Substitutions in a minibinder against a Paenibacillus OmpR/PhoB-type domain

The starting design was a helical minibinder of 89 residues, set against a basic surface of an OmpR/PhoB-type domain-containing protein from Paenibacillus. All structures and outcomes described here were computed, and none was measured.

Target sequence: MNEHKIYLRENCFIDFKKSIFMKKDLPCALTQNEIRLLELLTANSGQIVTYTALLAIFYDEIESRNLHVHMSRLRKKIEEVPRKPINLLSVRGIGYILVVQDPEIQRCAK

Starting binder sequence: GFMDMLDEQRETLNPNTPEAFLKMAEKHVPEATREDRENFPDYLDFIINEAADEMEENGASEEEVEAFRKKMDEIKETISGKMDAYLNQ

Folding the sequences together gives this model.
Amino acid sequence: MNEHKIYLRENCFIDFKKSIFMKKDLPCALTQNEIRLLELLTANSGQIVTYTALLAIFYDEIESRNLHVHMSRLRKKIEEVPRKPINLLSVRGIGYILVVQDPEIQRCAK
Amino acid sequence: GFMDMLDEQRETLNPNTPEAFLKMAEKHVPEATREDRENFPDYLDFIINEAADEMEENGASEEEVEAFRKKMDEIKETISGKMDAYLNQ
């Protein structure tokens, strides 16, 4: 099991060591801010991460508008259809949830 | 500034207001910075997704939602182009 790889869905994973998202066979580079966001979201996978917690990654130097910009960009990298997300979900007025592939499946995969 | 106008429009954007949104955004193009230009498409995408989700919750058909998205995508490109023209003068 590659502990630095987190699968969001079949053949699509975050590689924290390489700072990339692998979309099947297509690597997408992740910025440092995107990595920090994904670290927090994956550590709390399936649970709401509040705007306050997410904004703290930026040392509270940005507003929620800027957070939504980052999340919109992140969806374009990690979602199959960014406008119909299945992994990075918004909970209006509260925060974001990252849904990852079932850990049992990840242990058995590739 | 320009992004503050977007925050205000976020509260009112719905299937009946794309033309009003376009007019308000055009009016505020001269206030846009290069940073605003960089962030605008992604922030508008977020706003569009919020409005589309609300449409679905209120029973809008897939066709209605896609028509709204298409119209707003066209507006996004139009406003981006106007911001480019203004910032490069």

The binder's third helix made most of the contact, placing Asn39, Asp42, Tyr43, Asp45 and Phe46 against the helical target surface that runs from Arg65 to Lys76. Further along, binder Glu50 and Glu54 paired with target Arg92 in a loop. On the flanks, the binder's first helix met target Arg65, and its fourth reached target Arg83 in another loop. This design served as the initial lead.

The first design combined E38Q/Y43T in the third helix. Binder Glu38 had made a backbone hydrogen bond to target Arg73, and Tyr43 had rested against target Arg65, His68 and Val69. In this variant, predicted binding was far weaker than in the current lead. The binder could not be placed reliably. Threonine probably could not cover the surface that the ring had, although neither substitution was tested alone.

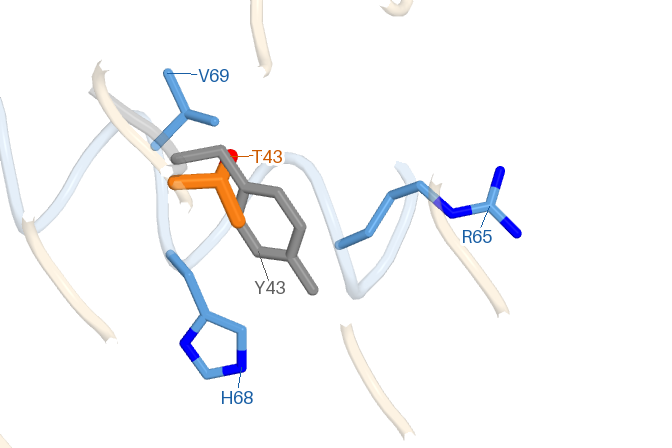
Y43T is shown with the old side chain in gray, the new one in orange, and target Arg65, His68 and Val69 in blue. Throughout, dashed lines are the polar contacts of just the one model drawn; the text counts only contacts that most of the models share.

R10K/D42N altered binder Arg10, which grazed target His68, and binder Asp42, which lay against target Val69 and Arg73, made a backbone hydrogen bond to Ser72, and formed salt bridges with Arg73 and Lys76. The change greatly decreased predicted affinity, and no dependable binding mode emerged. Asparagine keeps roughly the shape of aspartate, so the missing charge was a likely cause.

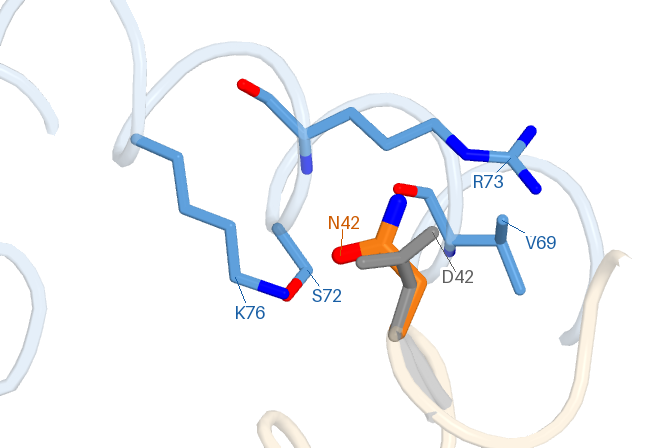
D42N is overlaid on the earlier design's pose, beside target Val69, Ser72, Arg73 and Lys76.

N39Y/E66K replaced binder Asn39, which touched target Val69 and hydrogen-bonded to Arg73, and binder Glu66, which paired with target Arg83 from the fourth helix. Together they destabilized the modelled complex. Tyr39 leaned on target Val69 and Arg73 without the hydrogen bond, and Lys66 found no lasting partner. Either lost polar interaction could have been responsible.

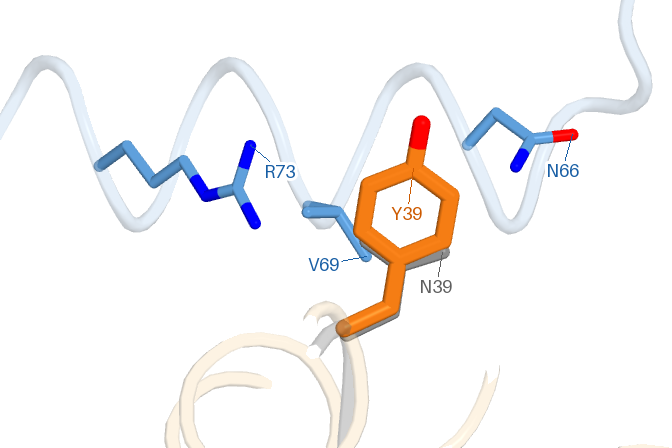
N39Y is shown with target Asn66, Val69 and Arg73.

D42N/E54N put amides at binder Asp42, the partner of target Arg73 and Lys76, and binder Glu54, a partner of target Arg92. Computed binding was greatly weakened relative to the current lead. The binder's position became uncertain, plausibly because its third helix now offered less negative charge to a strongly positive surface.

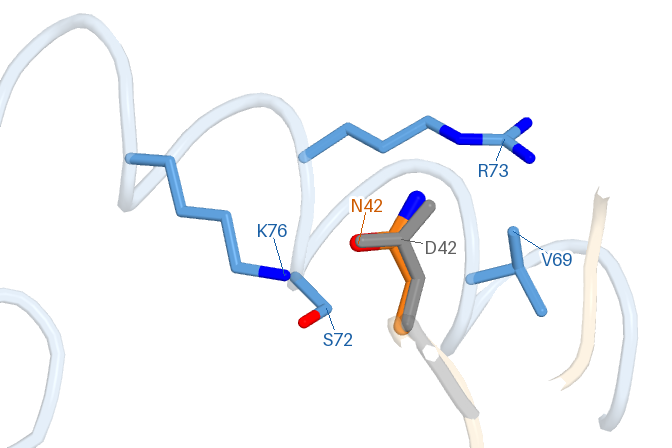
D42N is superimposed on the earlier pose, with target Val69, Ser72, Arg73 and Lys76.

M3W/F46N changed binder Met3, which met target Arg65 through packing and a backbone hydrogen bond, and binder Phe46, which sat against target His68. This variant was predicted to bind far more weakly than the current lead. Its contacts could not be assigned with confidence. Trading a phenyl ring for a small polar amide may have left a gap, though the bulky tryptophan could also have interfered.

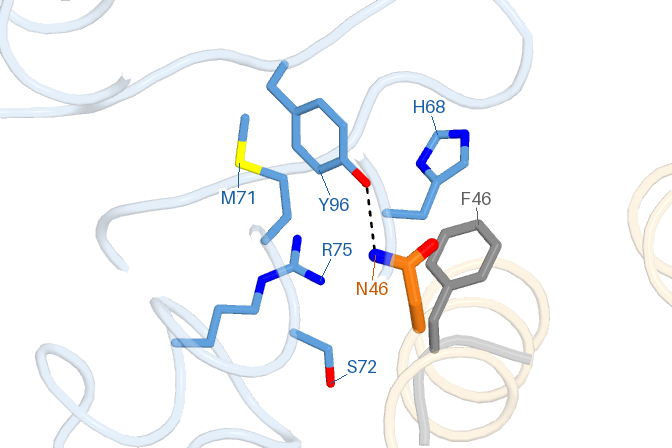
F46N is shown among target His68, Met71, Ser72, Arg75 and Tyr96.

D42S/E66R exchanged binder Asp42 and Glu66, the acids facing target Arg73 and Lys76 at one site and Arg83 at the other. The pair sharply lowered expected affinity. Ser42 kept only the backbone hydrogen bond to target Ser72, and Arg66 made no persistent contact. The vanished salt bridges offered the simplest explanation, perhaps compounded by repulsion between the new arginine and target Arg83.

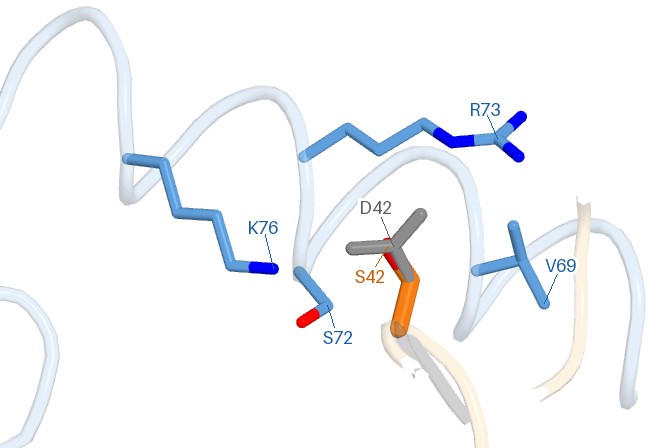
D42S is shown with target Val69, Ser72, Arg73 and Lys76.

D42H/N49Q again replaced binder Asp42, this time with binder Asn49, which only brushed target Arg75, Pro82 and Arg83. The substitutions strongly destabilized the predicted complex and left its arrangement unresolved. Histidine is larger than aspartate and offers no negative charge, so it probably suited target Arg73 and Lys76 poorly. The glutamine's share was unknown.

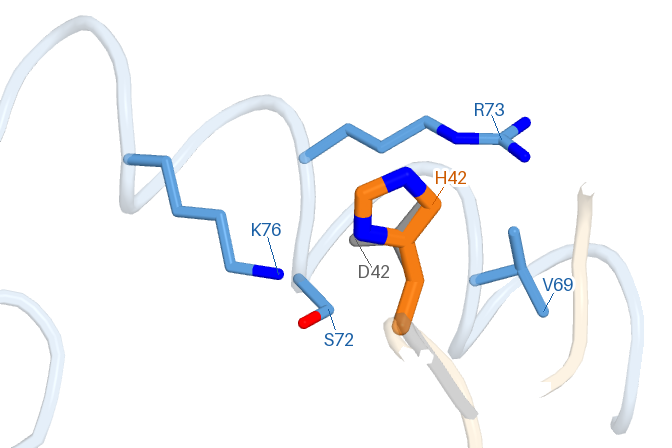
D42H is laid onto the earlier pose, next to target Val69, Ser72, Arg73 and Lys76.

E38W/D42I put hydrophobic side chains at binder Glu38 and Asp42, which stood a helical turn apart and both engaged target Arg73. Modelled binding fell far below that of the current lead, and no trustworthy pose was obtained. Neither replacement could balance the nearby positive charges, a likely handicap shared by every residue tried at position 42.

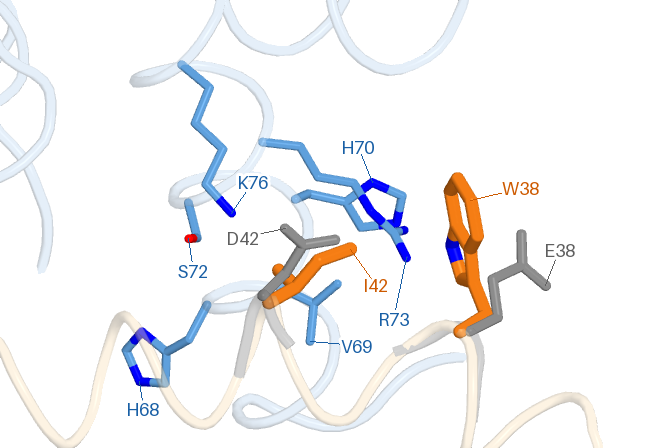
E38W/D42I is overlaid on the earlier pose, with target His68, Val69, His70, Ser72, Arg73 and Lys76.

E50K alone reversed the charge of binder Glu50, which had formed a salt bridge with target Arg92. In this variant, the predicted association was weaker than in the current lead. Lys50 made only glancing contact with the arginine, suggesting that the ion pair had helped to hold the third helix against this loop.

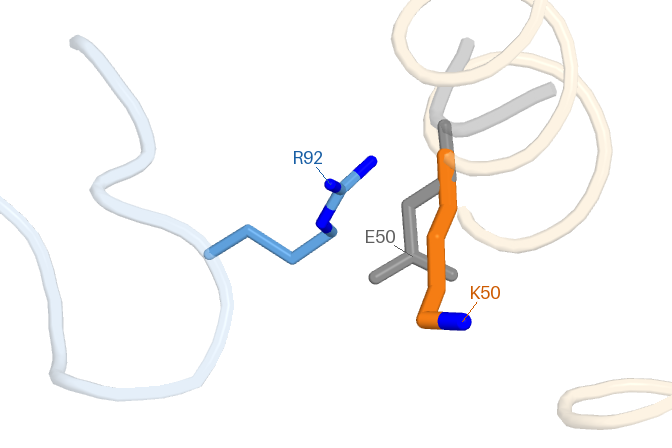
E50K is shown beside target Arg92.

Y43W/E54D enlarged binder Tyr43, which spanned target Arg65, His68 and Val69, and shortened binder Glu54, which paired with target Arg92. The change markedly decreased computed affinity. Asp54 kept the salt bridge, but Trp43 touched only target Arg65, and binder Met3 lost its backbone hydrogen bond to that residue. These shifts pointed to a poorly fitting indole as the likelier cause.

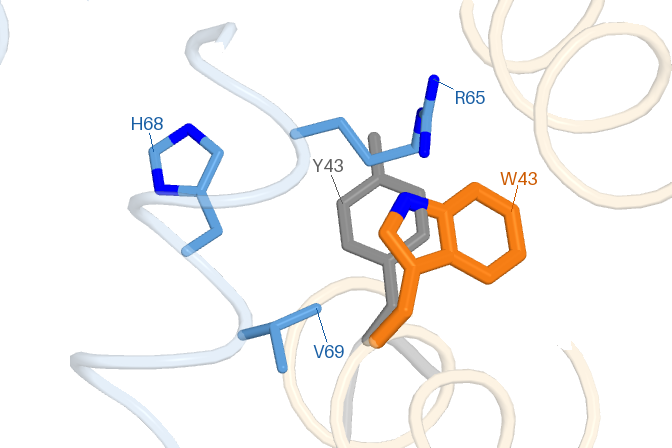
Y43W is shown with target Arg65, His68 and Val69.

F46I/E66Y replaced binder Phe46, the ring against target His68, and binder Glu66, the acid opposite target Arg83. The modelled complex was severely destabilized. With no settled placement, the reason could only be surmised: branched isoleucine lacks the reach and flat face of phenylalanine, and tyrosine lacks the charge of glutamate.

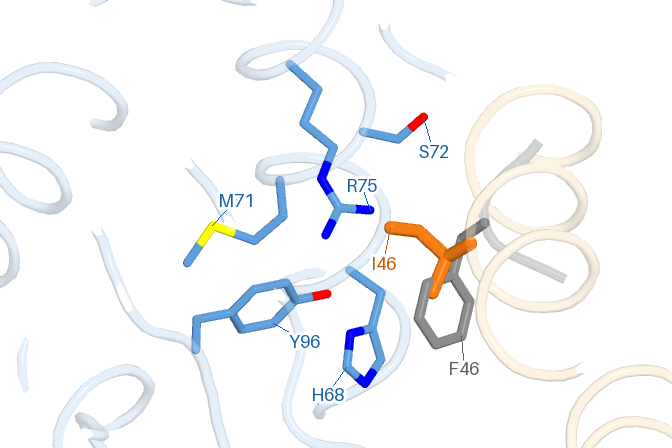
F46I is shown among target His68, Met71, Ser72, Arg75 and Tyr96.

Y43F/E50Y removed the hydroxyl from binder Tyr43, over target Arg65, His68 and Val69, and put a ring in place of binder Glu50, a partner of target Arg92. Predicted binding was much weakened relative to the current lead. Phe43 kept the same neighbours, while Tyr50 lay against target Arg92 without a salt bridge. At target Arg65, binder Met3 lost its backbone hydrogen bond and Asp7 its packing. The missing charge or a subtle shift of the first helix may have mattered.

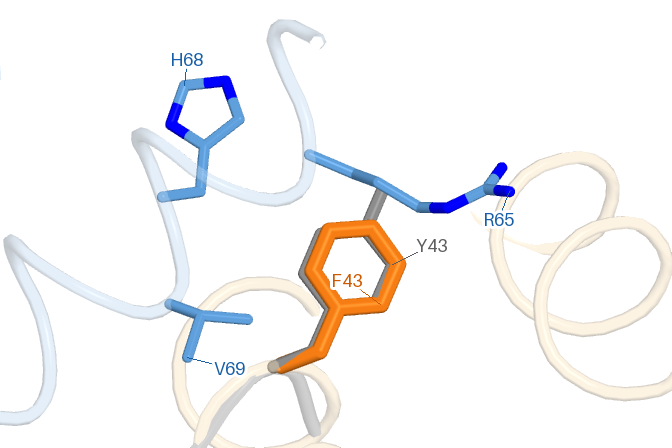
Y43F is shown with target Arg65, His68 and Val69.

N49D/K70D introduced acids at binder Asn49, on the fringe of target Arg75, Pro82 and Arg83, and at binder Lys70, a fourth-helix residue with no regular target contact. In this variant, predicted binding was stronger than in the current lead. Asp49 formed a salt bridge with target Arg75, while Asp70 just reached target Arg83. The new ion pair was a plausible source of the gain, although a more negative binder surface could also have helped. Both substitutions were carried forward.

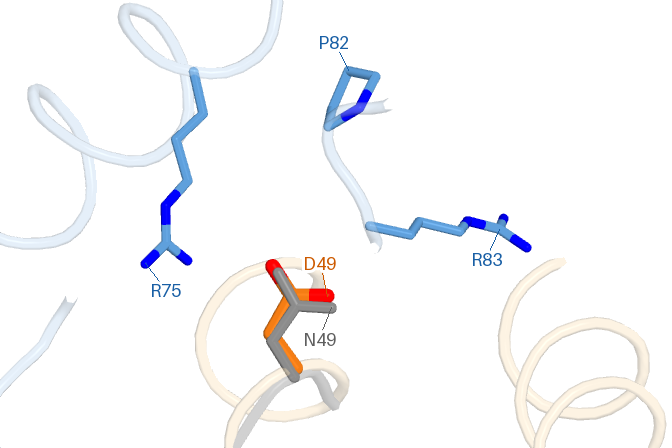
N49D is shown with target Arg75, Pro82 and Arg83.

On that background, D53M replaced binder Asp53, a third-helix residue that had not consistently touched the target. The change increased predicted affinity. Met53 settled against target Ser90 and Arg92, probably because its long, flexible, nonpolar side chain could cover surface beyond the reach of aspartate. The current lead now carried N49D/D53M/K70D.

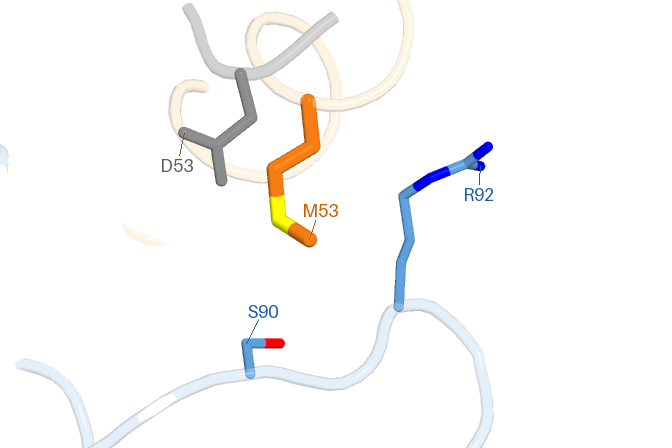
D53M is shown with target Ser90 and Arg92.

R69Y replaced binder Arg69, which pressed against target Arg83 despite their like charges. It left the stability of the modelled complex about the same. Tyr69 kept the packing, but binder Glu66 and Asp70 lost the salt bridges they made to target Arg83 in the current lead, and the binder's own Lys76 came close to that arginine. These costs may have offset the relief of the original repulsion. The substitution was not retained.

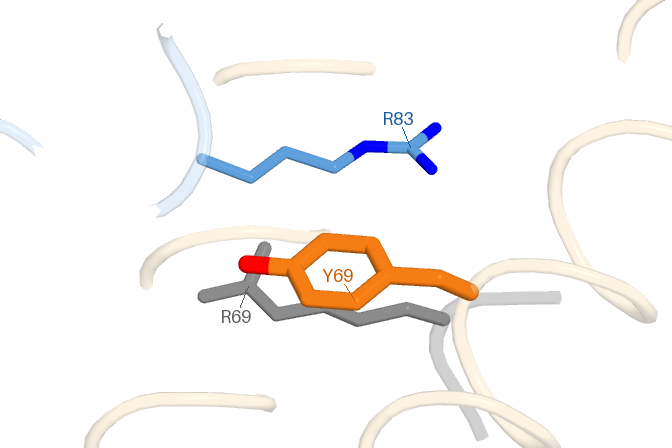
R69Y is shown beside target Arg83.

F46L exchanged the ring of binder Phe46, against target His68, for an aliphatic side chain. Computed binding was greatly weakened relative to the current lead. Leu46 touched target His68 and Tyr96, binder Arg10 gained packing and a hydrogen bond with target His68, and binder Arg69 hydrogen-bonded to the backbone of target Arg83. However, binder Asp42 came away from target Val69, and target Arg92 lost both its packing with binder Met53 and a salt bridge with binder Glu57. The phenyl ring may therefore have helped to seat the whole third helix.

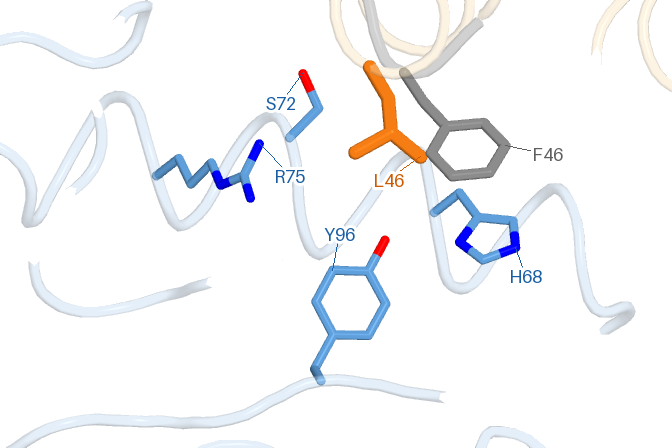
F46L is shown among target His68, Ser72, Arg75 and Tyr96.

F46Y/E50K added a hydroxyl to binder Phe46, beside target His68, and reversed the charge of binder Glu50, which in the current lead simply rested on target Arg92. The variant was expected to bind far less tightly than that lead. Tyr46 kept its packing and hydrogen-bonded to target His68, and Lys50 lay against target Arg92, but binder Met53 lost contact with the arginine. Because E50K had been unfavorable alone, it probably contributed here, while the hydroxyl's effect remained unclear.

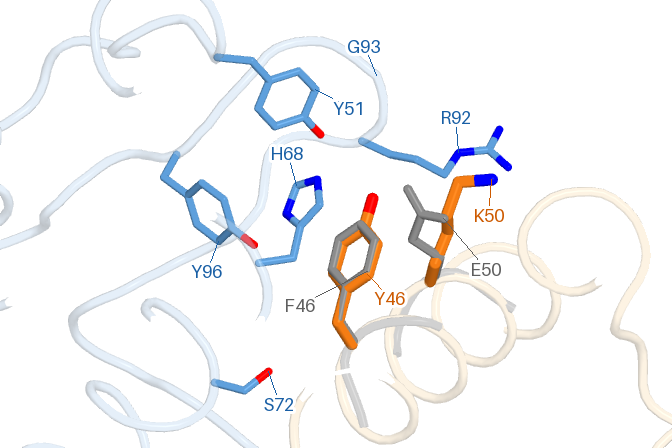
F46Y/E50K is shown with target Tyr51, His68, Ser72, Arg92, Gly93 and Tyr96.

E50P placed proline within the third helix, where binder Glu50 had touched target Arg92. The change steeply reduced predicted affinity. Pro50 scarcely reached the arginine, binder Met53 left target Ser90 and Arg92, and binder Glu57 lost its salt bridge, although binder Arg69 gained a hydrogen bond to the backbone of target Arg83. Proline cannot donate a helical hydrogen bond and probably distorted this stretch.

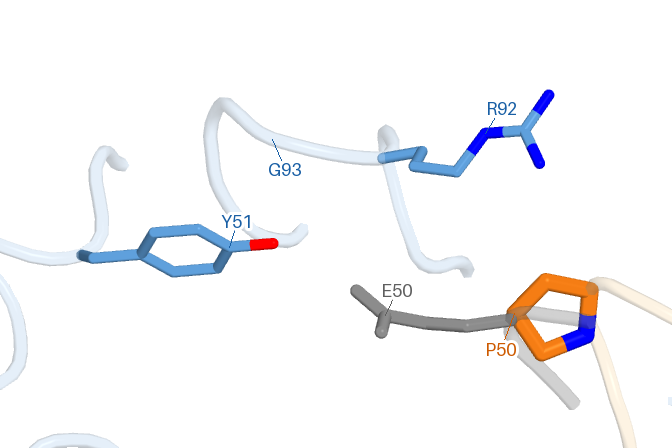
E50P is shown with target Tyr51, Arg92 and Gly93.

M24K/R69W changed binder Met24, a second-helix residue without a steady target partner, and binder Arg69, the like-charged neighbour of target Arg83. The pair stabilized the predicted complex. Trp69 lay against target Arg83, binder Glu66 gained packing and a salt bridge with target Lys84, and Lys24 stayed out of the interface. An indole offers arginine a broad, electron-rich face without repulsion, which may explain the gain. Yet tyrosine had brought no benefit there, so removing the charge seemed insufficient, and a contribution from Lys24 could not be excluded. Both substitutions were kept.

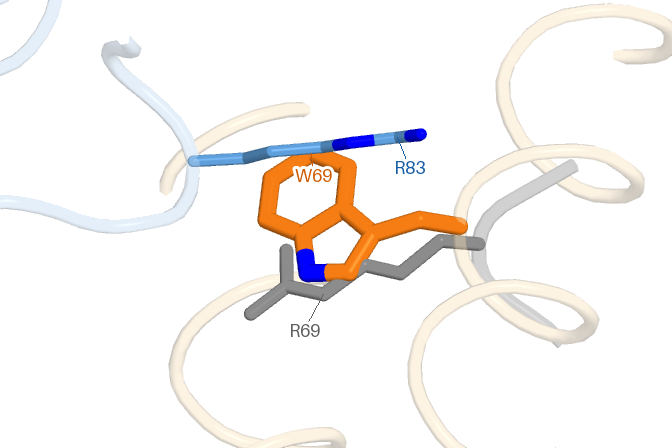
R69W is shown beside target Arg83.

The best design overall carried M24K/N49D/D53M/R69W/K70D. It was predicted to bind far better than the starting design, and its interface was modelled with confidence.

Final binder sequence: GFMDMLDEQRETLNPNTPEAFLKKAEKHVPEATREDRENFPDYLDFIIDEAAMEMEENGASEEEVEAFWDKMDEIKETISGKMDAYLNQ

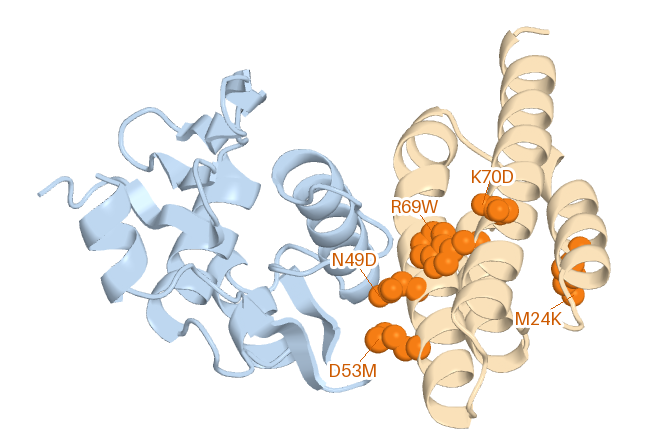
The whole final complex is shown with the target in pale blue, the binder in pale orange, and the side chains that differ from the start as orange spheres.

For this target, the predictions favored an acidic helical face with a few well-fitted packing residues. At its centre were binder Asp42, against target Arg73 and Lys76, Tyr43 across target Arg65, His68 and Val69, and Phe46 on target His68. Every design that altered one of these fared far worse, although only Phe46 was changed in isolation. Binder Glu38 and Asn39 added hydrogen bonds to target Arg73.

Around that centre, the favored binder answered the target's basic residues with carboxylates: Asp4 and Asp7 for target Arg65, Asp45 for target Lys76, Asp49 for target Arg75, Glu57 for target Arg92, Glu62 and Glu66 for target Lys84, and Asp70 and Asp73 for target Arg83. The target's arginines also served as packing surfaces, with Arg92 receiving binder Glu50 and the flexible, nonpolar Met53, and Arg83 the large ring of binder Trp69. The predictions argued against neutralizing Asp42, placing positive charge at binder positions 50 or 66, reshaping the rings at 43 and 46 even conservatively, and putting proline in the main contact helix.